Sequence changes in a minibinder against human neudesin

The target was the cytochrome b5 heme-binding domain of human neudesin.

Target sequence: VRLFTEEELARYGGEEEDQPIYLAVKGVVFDVTSGKEFYGRGAPYNALTGKDSTRGVAKMSLDPADLTHDTTGLTAKELEALDEVF

Starting binder sequence: MLERDVTLANGDDVRIELDAERDGDDVRFDARARNETTGREARRTFTVPLSEAESVNLLAYPVWLENSNGKLLPVWPSFGRSRLRRLLRRLQ

The predicted pose of the binder on its target:
Amino acid sequence: VRLFTEEELARYGGEEEDQPIYLAVKGVVFDVTSGKEFYGRGAPYNALTGKDSTRGVAKMSLDPADLTHDTTGLTAKELEALDEVF
Amino acid sequence: MLERDVTLANGDDVRIELDAERDGDDVRFDARARNETTGREARRTFTVPLSEAESVNLLAYPVWLENSNGKLLPVWPSFGRSRLRRLLRRLQ
Repeated sequence: VRLFTEEELARYGGEEEDQPIYLAVKGVVFDVTSGKEFYGRGAPYNALTGKDSTRGVAKMSLDPADLTHDTTGLTAKELEALDEVF
Repeated sequence: MLERDVTLANGDDVRIELDAERDGDDVRFDARARNETTGREARRTFTVPLSEAESVNLLAYPVWLENSNGKLLPVWPSFGRSRLRRLLRRLQ
């Protein structure tokens, strides 16, 4: 298991065609390169990549305030949605 | 078929479904999301090798769905490992 610093993870936000695309949920890094159509440069869900996007995944949200790992205030249903990732 | 319901922050109710069929040495997944509030639906199929199906990374296969305000939202057809394993056992 490779641990990524925030700086290292940020390098995999879909800006470079020849790099994999990563995002993290609850600190676990997922390779989403197969979803480049959605996650790549200029694509609709790119904002979730290159960082721990736990909150956005739990809330199914691309709102700027939700592009973070912070789980403060998540409802029980949103926390259950996170469990379905694993 | 696996299914679960999600209520979005704006109050919309979304149903998420995932089914699978064996295609030779591959598994073909059929993911579907339906916004029950708007009646809109998004669907996506994708294929992975049978040997990798139980460990499939479902975050890599989002579908898109429109909420009642017209905003496109990311939807993942993710289901926990044990539920996914039960679905795949039916193909053996």

All structures and binding outcomes described here were computed predictions, and none was measured experimentally.

1. The binder swap p.Ser78Thr was predicted to be neutral. Ser78, in a loop, only grazed target Glu84 and Val85, whereas threonine, with its extra methyl group, rested against both. Binder Trp64 meanwhile traded target Phe38 for target Leu62. The starting sequence remained the working design.

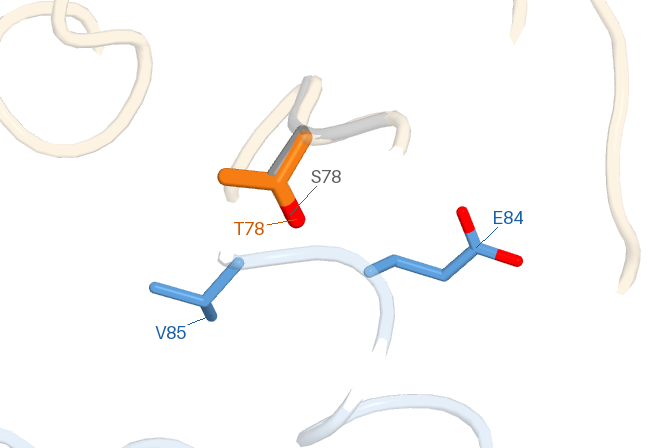
The p.Ser78Thr swap, with the old side chain in gray, the new one in orange, and target Glu84 and Val85 in blue. In every panel, a dashed line is a polar contact in that particular model; the text goes by what most predictions agree on, which may be fewer bonds.

2. The design combining p.Asn57Asp, p.Ser78Lys, p.Arg81Tyr and p.Arg83Tyr ranked far worse and was dropped. Previously, binder Asn57 had hydrogen-bonded to the backbone of target Asp31, and binder Arg83 had formed a salt bridge with target Glu84. Placing an acid beside the first and removing the charge partner of the second may have been costly, but the binder could not be placed reliably, so its new contacts were unknown.

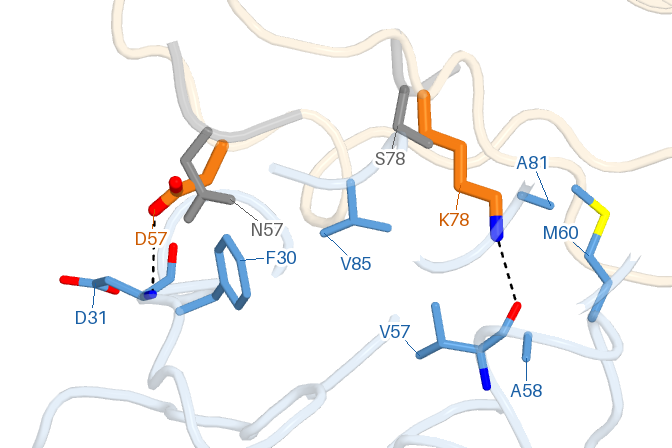
The p.Ser78Lys and p.Asn57Asp swaps, with target residues including Phe30, Asp31, Val57 and Val85.

3. With p.Ala9Pro, p.Trp64Glu and p.Phe79Met, the modelled interface improved, and this became the working design. On a binder strand, Glu64 kept tryptophan's contact with target Phe38 and added packing and a hydrogen bond to target Tyr45, whose hydroxyl suits a carboxylate partner. In the binder loops, Pro9 brushed target Lys59, while Met79 lost the backbone hydrogen bond to target Glu84. The contributions of the three swaps could not be separated.

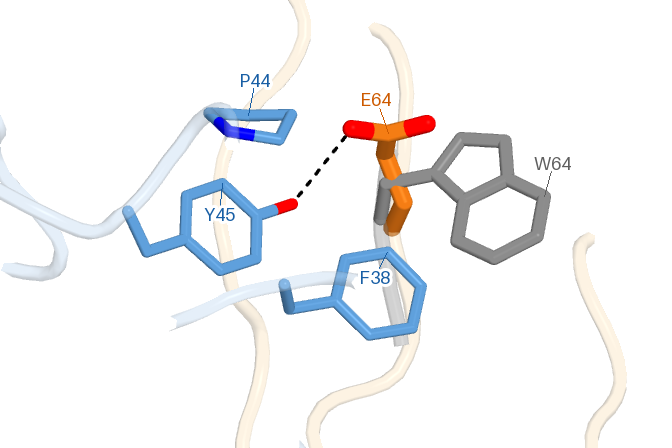
The p.Trp64Glu swap, with target Phe38, Pro44 and Tyr45.

4. Together, p.Lys71Asp, p.Ser78Trp and p.Arg81Met were predicted to be strongly deleterious and were not kept. Binder Trp78 reached target Val57 and Val85, and binder Met81 gained packing and a backbone hydrogen bond with target Phe86. However, binder Asp71 lost lysine's salt bridge to target Asp63. The charge reversal, or the bulk at position 78, may have outweighed the added contacts.

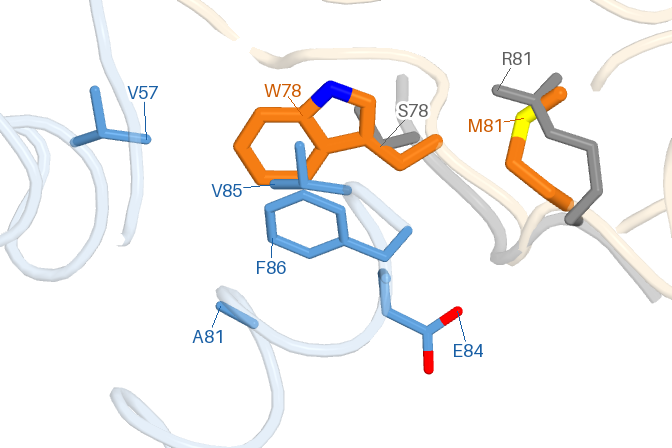
The p.Ser78Trp and p.Arg81Met swaps, with target Val57, Ala81, Glu84, Val85 and Phe86.

5. A design carrying p.Val6Ile, p.Leu73Phe, p.Pro74Trp and p.Trp76Met was far inferior by the score and was discarded. Binder Trp76 had hydrogen-bonded to target Tyr39 and nestled against target Leu48, Val57 and Met60. Methionine, lacking the broad ring and its NH donor, merely skimmed that tyrosine. Binder Trp74 touched more of the target than proline had, but the salt bridge from binder Lys71 disappeared. Removal of Trp76 was a plausible cause, although it was not tested alone.

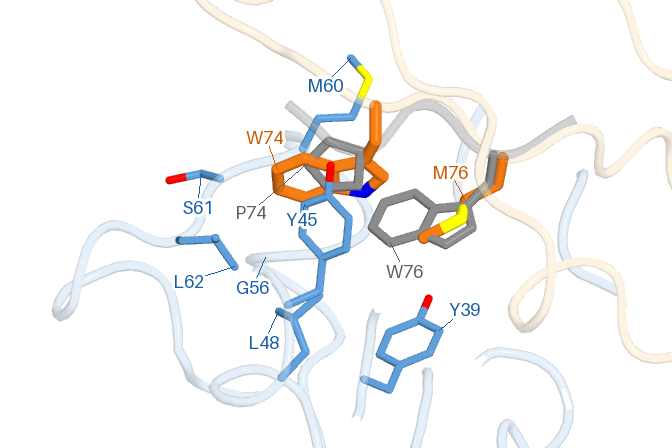
The p.Pro74Trp and p.Trp76Met swaps, with target residues including Tyr39, Tyr45, Leu48 and Met60.

6. The single swap p.Ser78Tyr ranked worse, so serine stayed. Tyrosine added contact with target Val85, while binder Arg4 lost contact with target Glu84. This suggested that the loop accommodated a large ring only at some cost to nearby interactions.

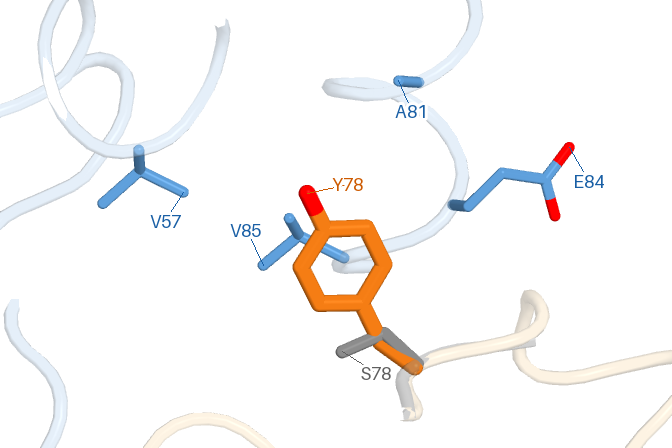
The p.Ser78Tyr swap, with target Val57, Ala81, Glu84 and Val85.

7. After p.Asn57Ile, p.Leu73Tyr and p.Ser78Tyr, the modelled interface deteriorated sharply, and the working design was unchanged. Binder Ile57 still lay against target Phe30, but its nonpolar side chain could not hydrogen-bond to the backbone of target Asp31. Binder Tyr73 stayed peripheral, and binder Tyr78 spread across target Val57, Ala81, Glu84 and Val85. The missing hydrogen bond, along with loss of the binder Lys71 salt bridge, may explain the larger decline than with Tyr78 alone.

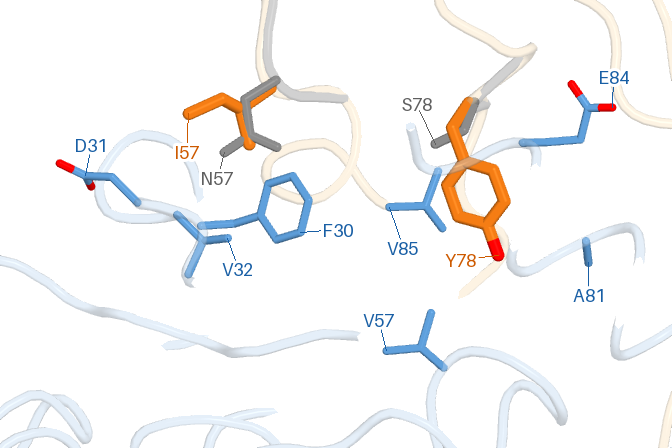
The p.Ser78Tyr and p.Asn57Ile swaps, with target residues including Phe30, Asp31, Glu84 and Val85.

8. The set p.Arg4Ile, p.Thr7Trp, p.Ser78Arg and p.Met79Tyr ranked far worse and was set aside. Binder Ile4, shorter than arginine and uncharged, almost lost touch with target Glu84, and binder Gly80 lost a hydrogen bond to the same residue. Binder Trp7 met target Lys77, and binder Arg78 hydrogen-bonded to the backbone of target Val57, but these additions apparently did not compensate.

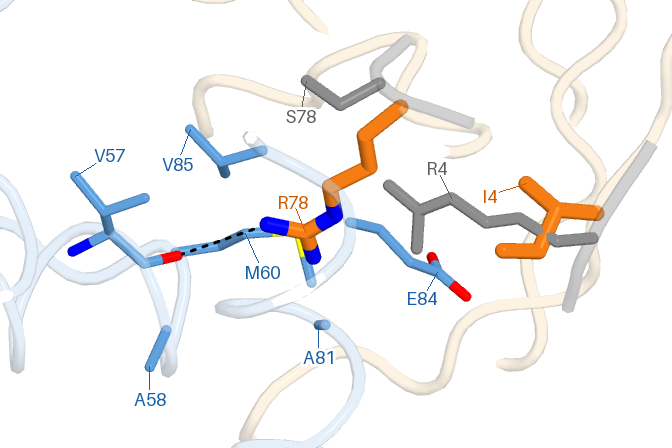
The p.Ser78Arg and p.Arg4Ile swaps, with target residues including Val57, Met60 and Glu84.

9. Introducing p.Arg44Met, p.Ala60Tyr and p.Met79Asn was predicted to be highly deleterious, and none was retained. Binder Arg44 had leaned on target Phe38, and binder Ala60 on target Val32. Tyrosine may have been too large for alanine's place in the loop, but the new complex was too uncertain for its contacts to explain the result.

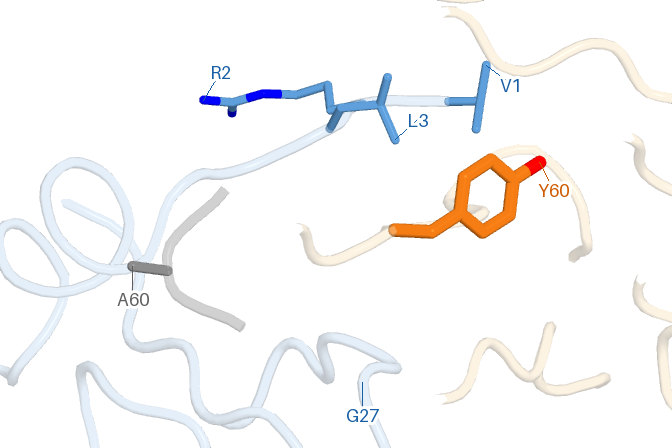
The p.Ala60Tyr swap, with the previous binder superposed on the new pose and target Val1, Arg2, Leu3 and Gly27 drawn.

10. The design with p.Val6Met, p.Arg44His and p.Glu64Val ranked about level with the working design and did not replace it. Binder Met6 kept the contact with target Met60, and binder His44 that with target Phe38. Binder Val64 still touched target Phe38 and Tyr45, without the hydrogen bond. The binder Lys71 salt bridge was also lost, but new packing on target Met60 and a hydrogen bond from binder Tyr61 to target Ser34 may have offset the losses.

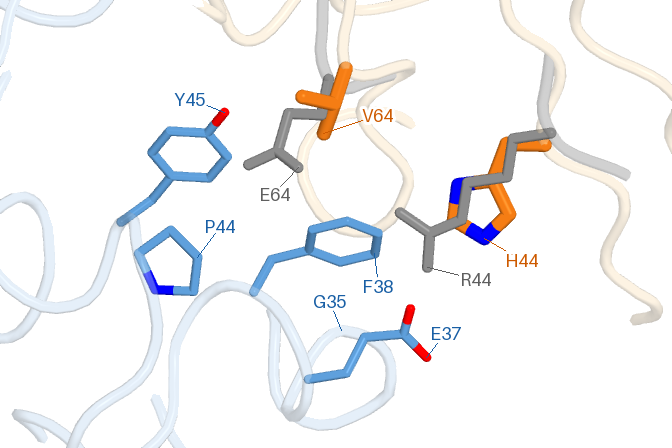
The p.Glu64Val and p.Arg44His swaps, with target residues including Glu37, Phe38 and Tyr45.

11. The swap p.Ser78Thr, now made on the background of design 3, was slightly superior by the score and entered the working design. Threonine kept the contact with target Glu84 and added target Val85, with no changes elsewhere. Its methyl group probably supplied a little nonpolar packing without crowding the loop.

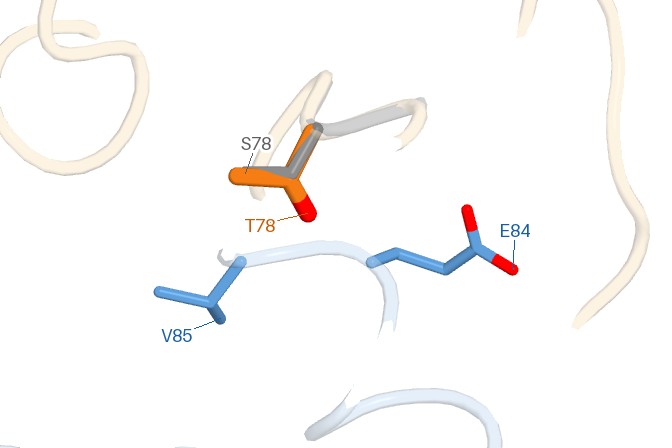
The p.Ser78Thr swap, with target Glu84 and Val85.

12. The combination of p.Asp30Tyr, p.Leu58Phe, p.Leu73Val and p.Leu84Ile was predicted to be slightly beneficial and was carried forward. Binder positions 30, 58 and 84 made no consistent target contact before or after, and binder Val73, like leucine, only grazed target Tyr45 and Met60. Neighbouring binder Pro74 regained contact with target Met60, but the contacts otherwise left the gain unexplained.

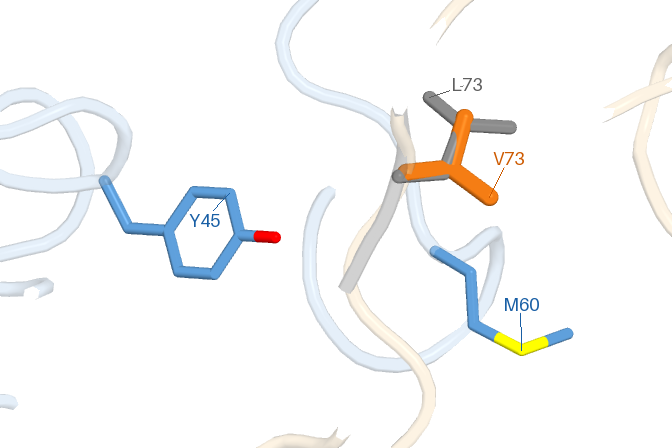
The p.Leu73Val swap, with target Tyr45 and Met60.

13. With p.Ala60Arg, the ranking was essentially unchanged, and alanine was kept. Arginine preserved contact with target Val32 and hydrogen-bonded to the backbone of target Asp31. In the same loop, binder Tyr61 and Pro62 lost their respective contacts with target Ser34 and Tyr39, which may have cancelled that gain.

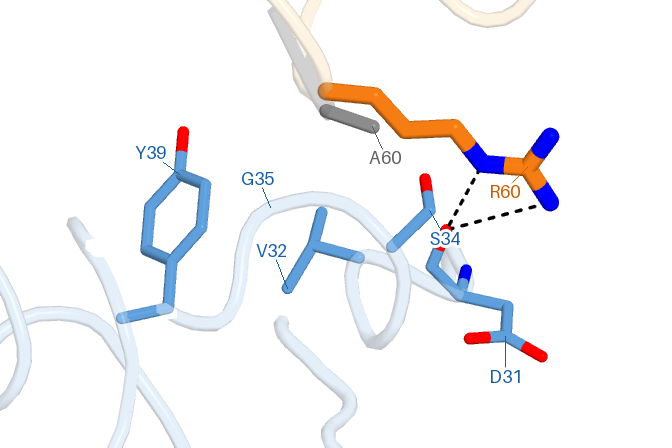
The p.Ala60Arg swap, with target Asp31, Val32, Ser34, Gly35 and Tyr39.

14. The design bearing p.Pro9Ala, p.Lys71Pro, p.Val73Ala and p.Thr78Ser was far inferior by the score and was rejected. Binder Pro71 could not form the salt bridge to target Asp63 and, lacking a backbone NH, may have disturbed its strand. Binder Ala9 drew back from target Lys59, binder Ser78 lost target Val85, and binder Glu64 lost its hydrogen bond to target Tyr45. No one swap could be held responsible.

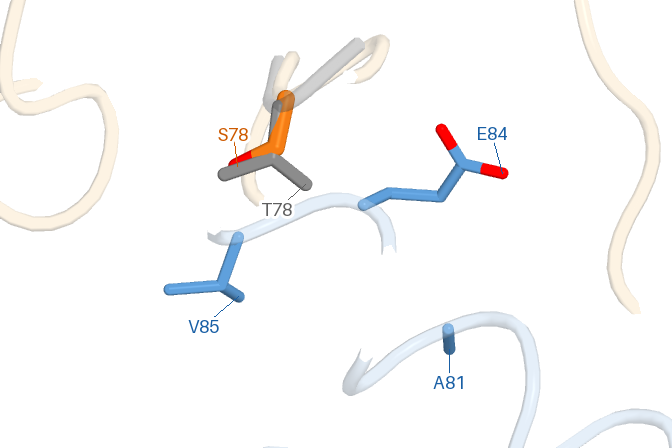
The p.Thr78Ser swap, with target Ala81, Glu84 and Val85.

Design 12 was the best overall and ranked far better than the start, with a confidently predicted interface. It carried p.Ala9Pro, p.Asp30Tyr, p.Leu58Phe, p.Trp64Glu, p.Leu73Val, p.Ser78Thr, p.Phe79Met and p.Leu84Ile.

Final binder sequence: MLERDVTLPNGDDVRIELDAERDGDDVRFYARARNETTGREARRTFTVPLSEAESVNFLAYPVELENSNGKLVPVWPTMGRSRIRRLLRRLQ

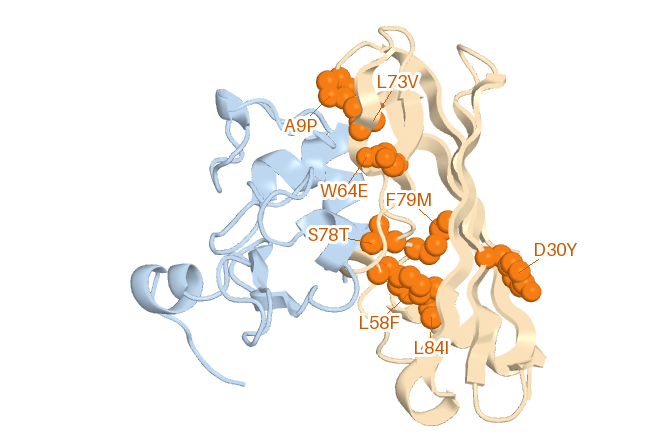
The final complex, with the target in pale blue, the binder in pale orange and side chains that differ from the start as orange spheres.

Overall, the predictions favored a binder that covered the target's nonpolar and aromatic residues. Binder Trp76 lay against target Leu48, Val57 and Met60 and hydrogen-bonded to target Tyr39. Binder Leu59, Pro62 and Pro74 covered target Phe30, Phe38 and Tyr45, while binder Val6 and Leu8 met target Met60. Around these, the favored polar pairings were binder Asn57 with the backbone of target Asp31, binder Lys71 with target Asp63, and binder Arg4 and the Gly80 backbone with target Glu84. Binder Glu64 suited target Tyr45, although one design lost both that hydrogen bond and the Lys71 salt bridge without a net penalty.

At binder position 78, the predictions favored a small side chain, with threonine neutral to slightly beneficial and tyrosine deleterious. They disfavored designs that replaced binder Arg4, Asn57, Lys71 or Trp76, or put tyrosine at position 60, although that evidence came only from combined swaps. Keeping the established contacts was generally predicted to serve better than adding new ones with bulky side chains.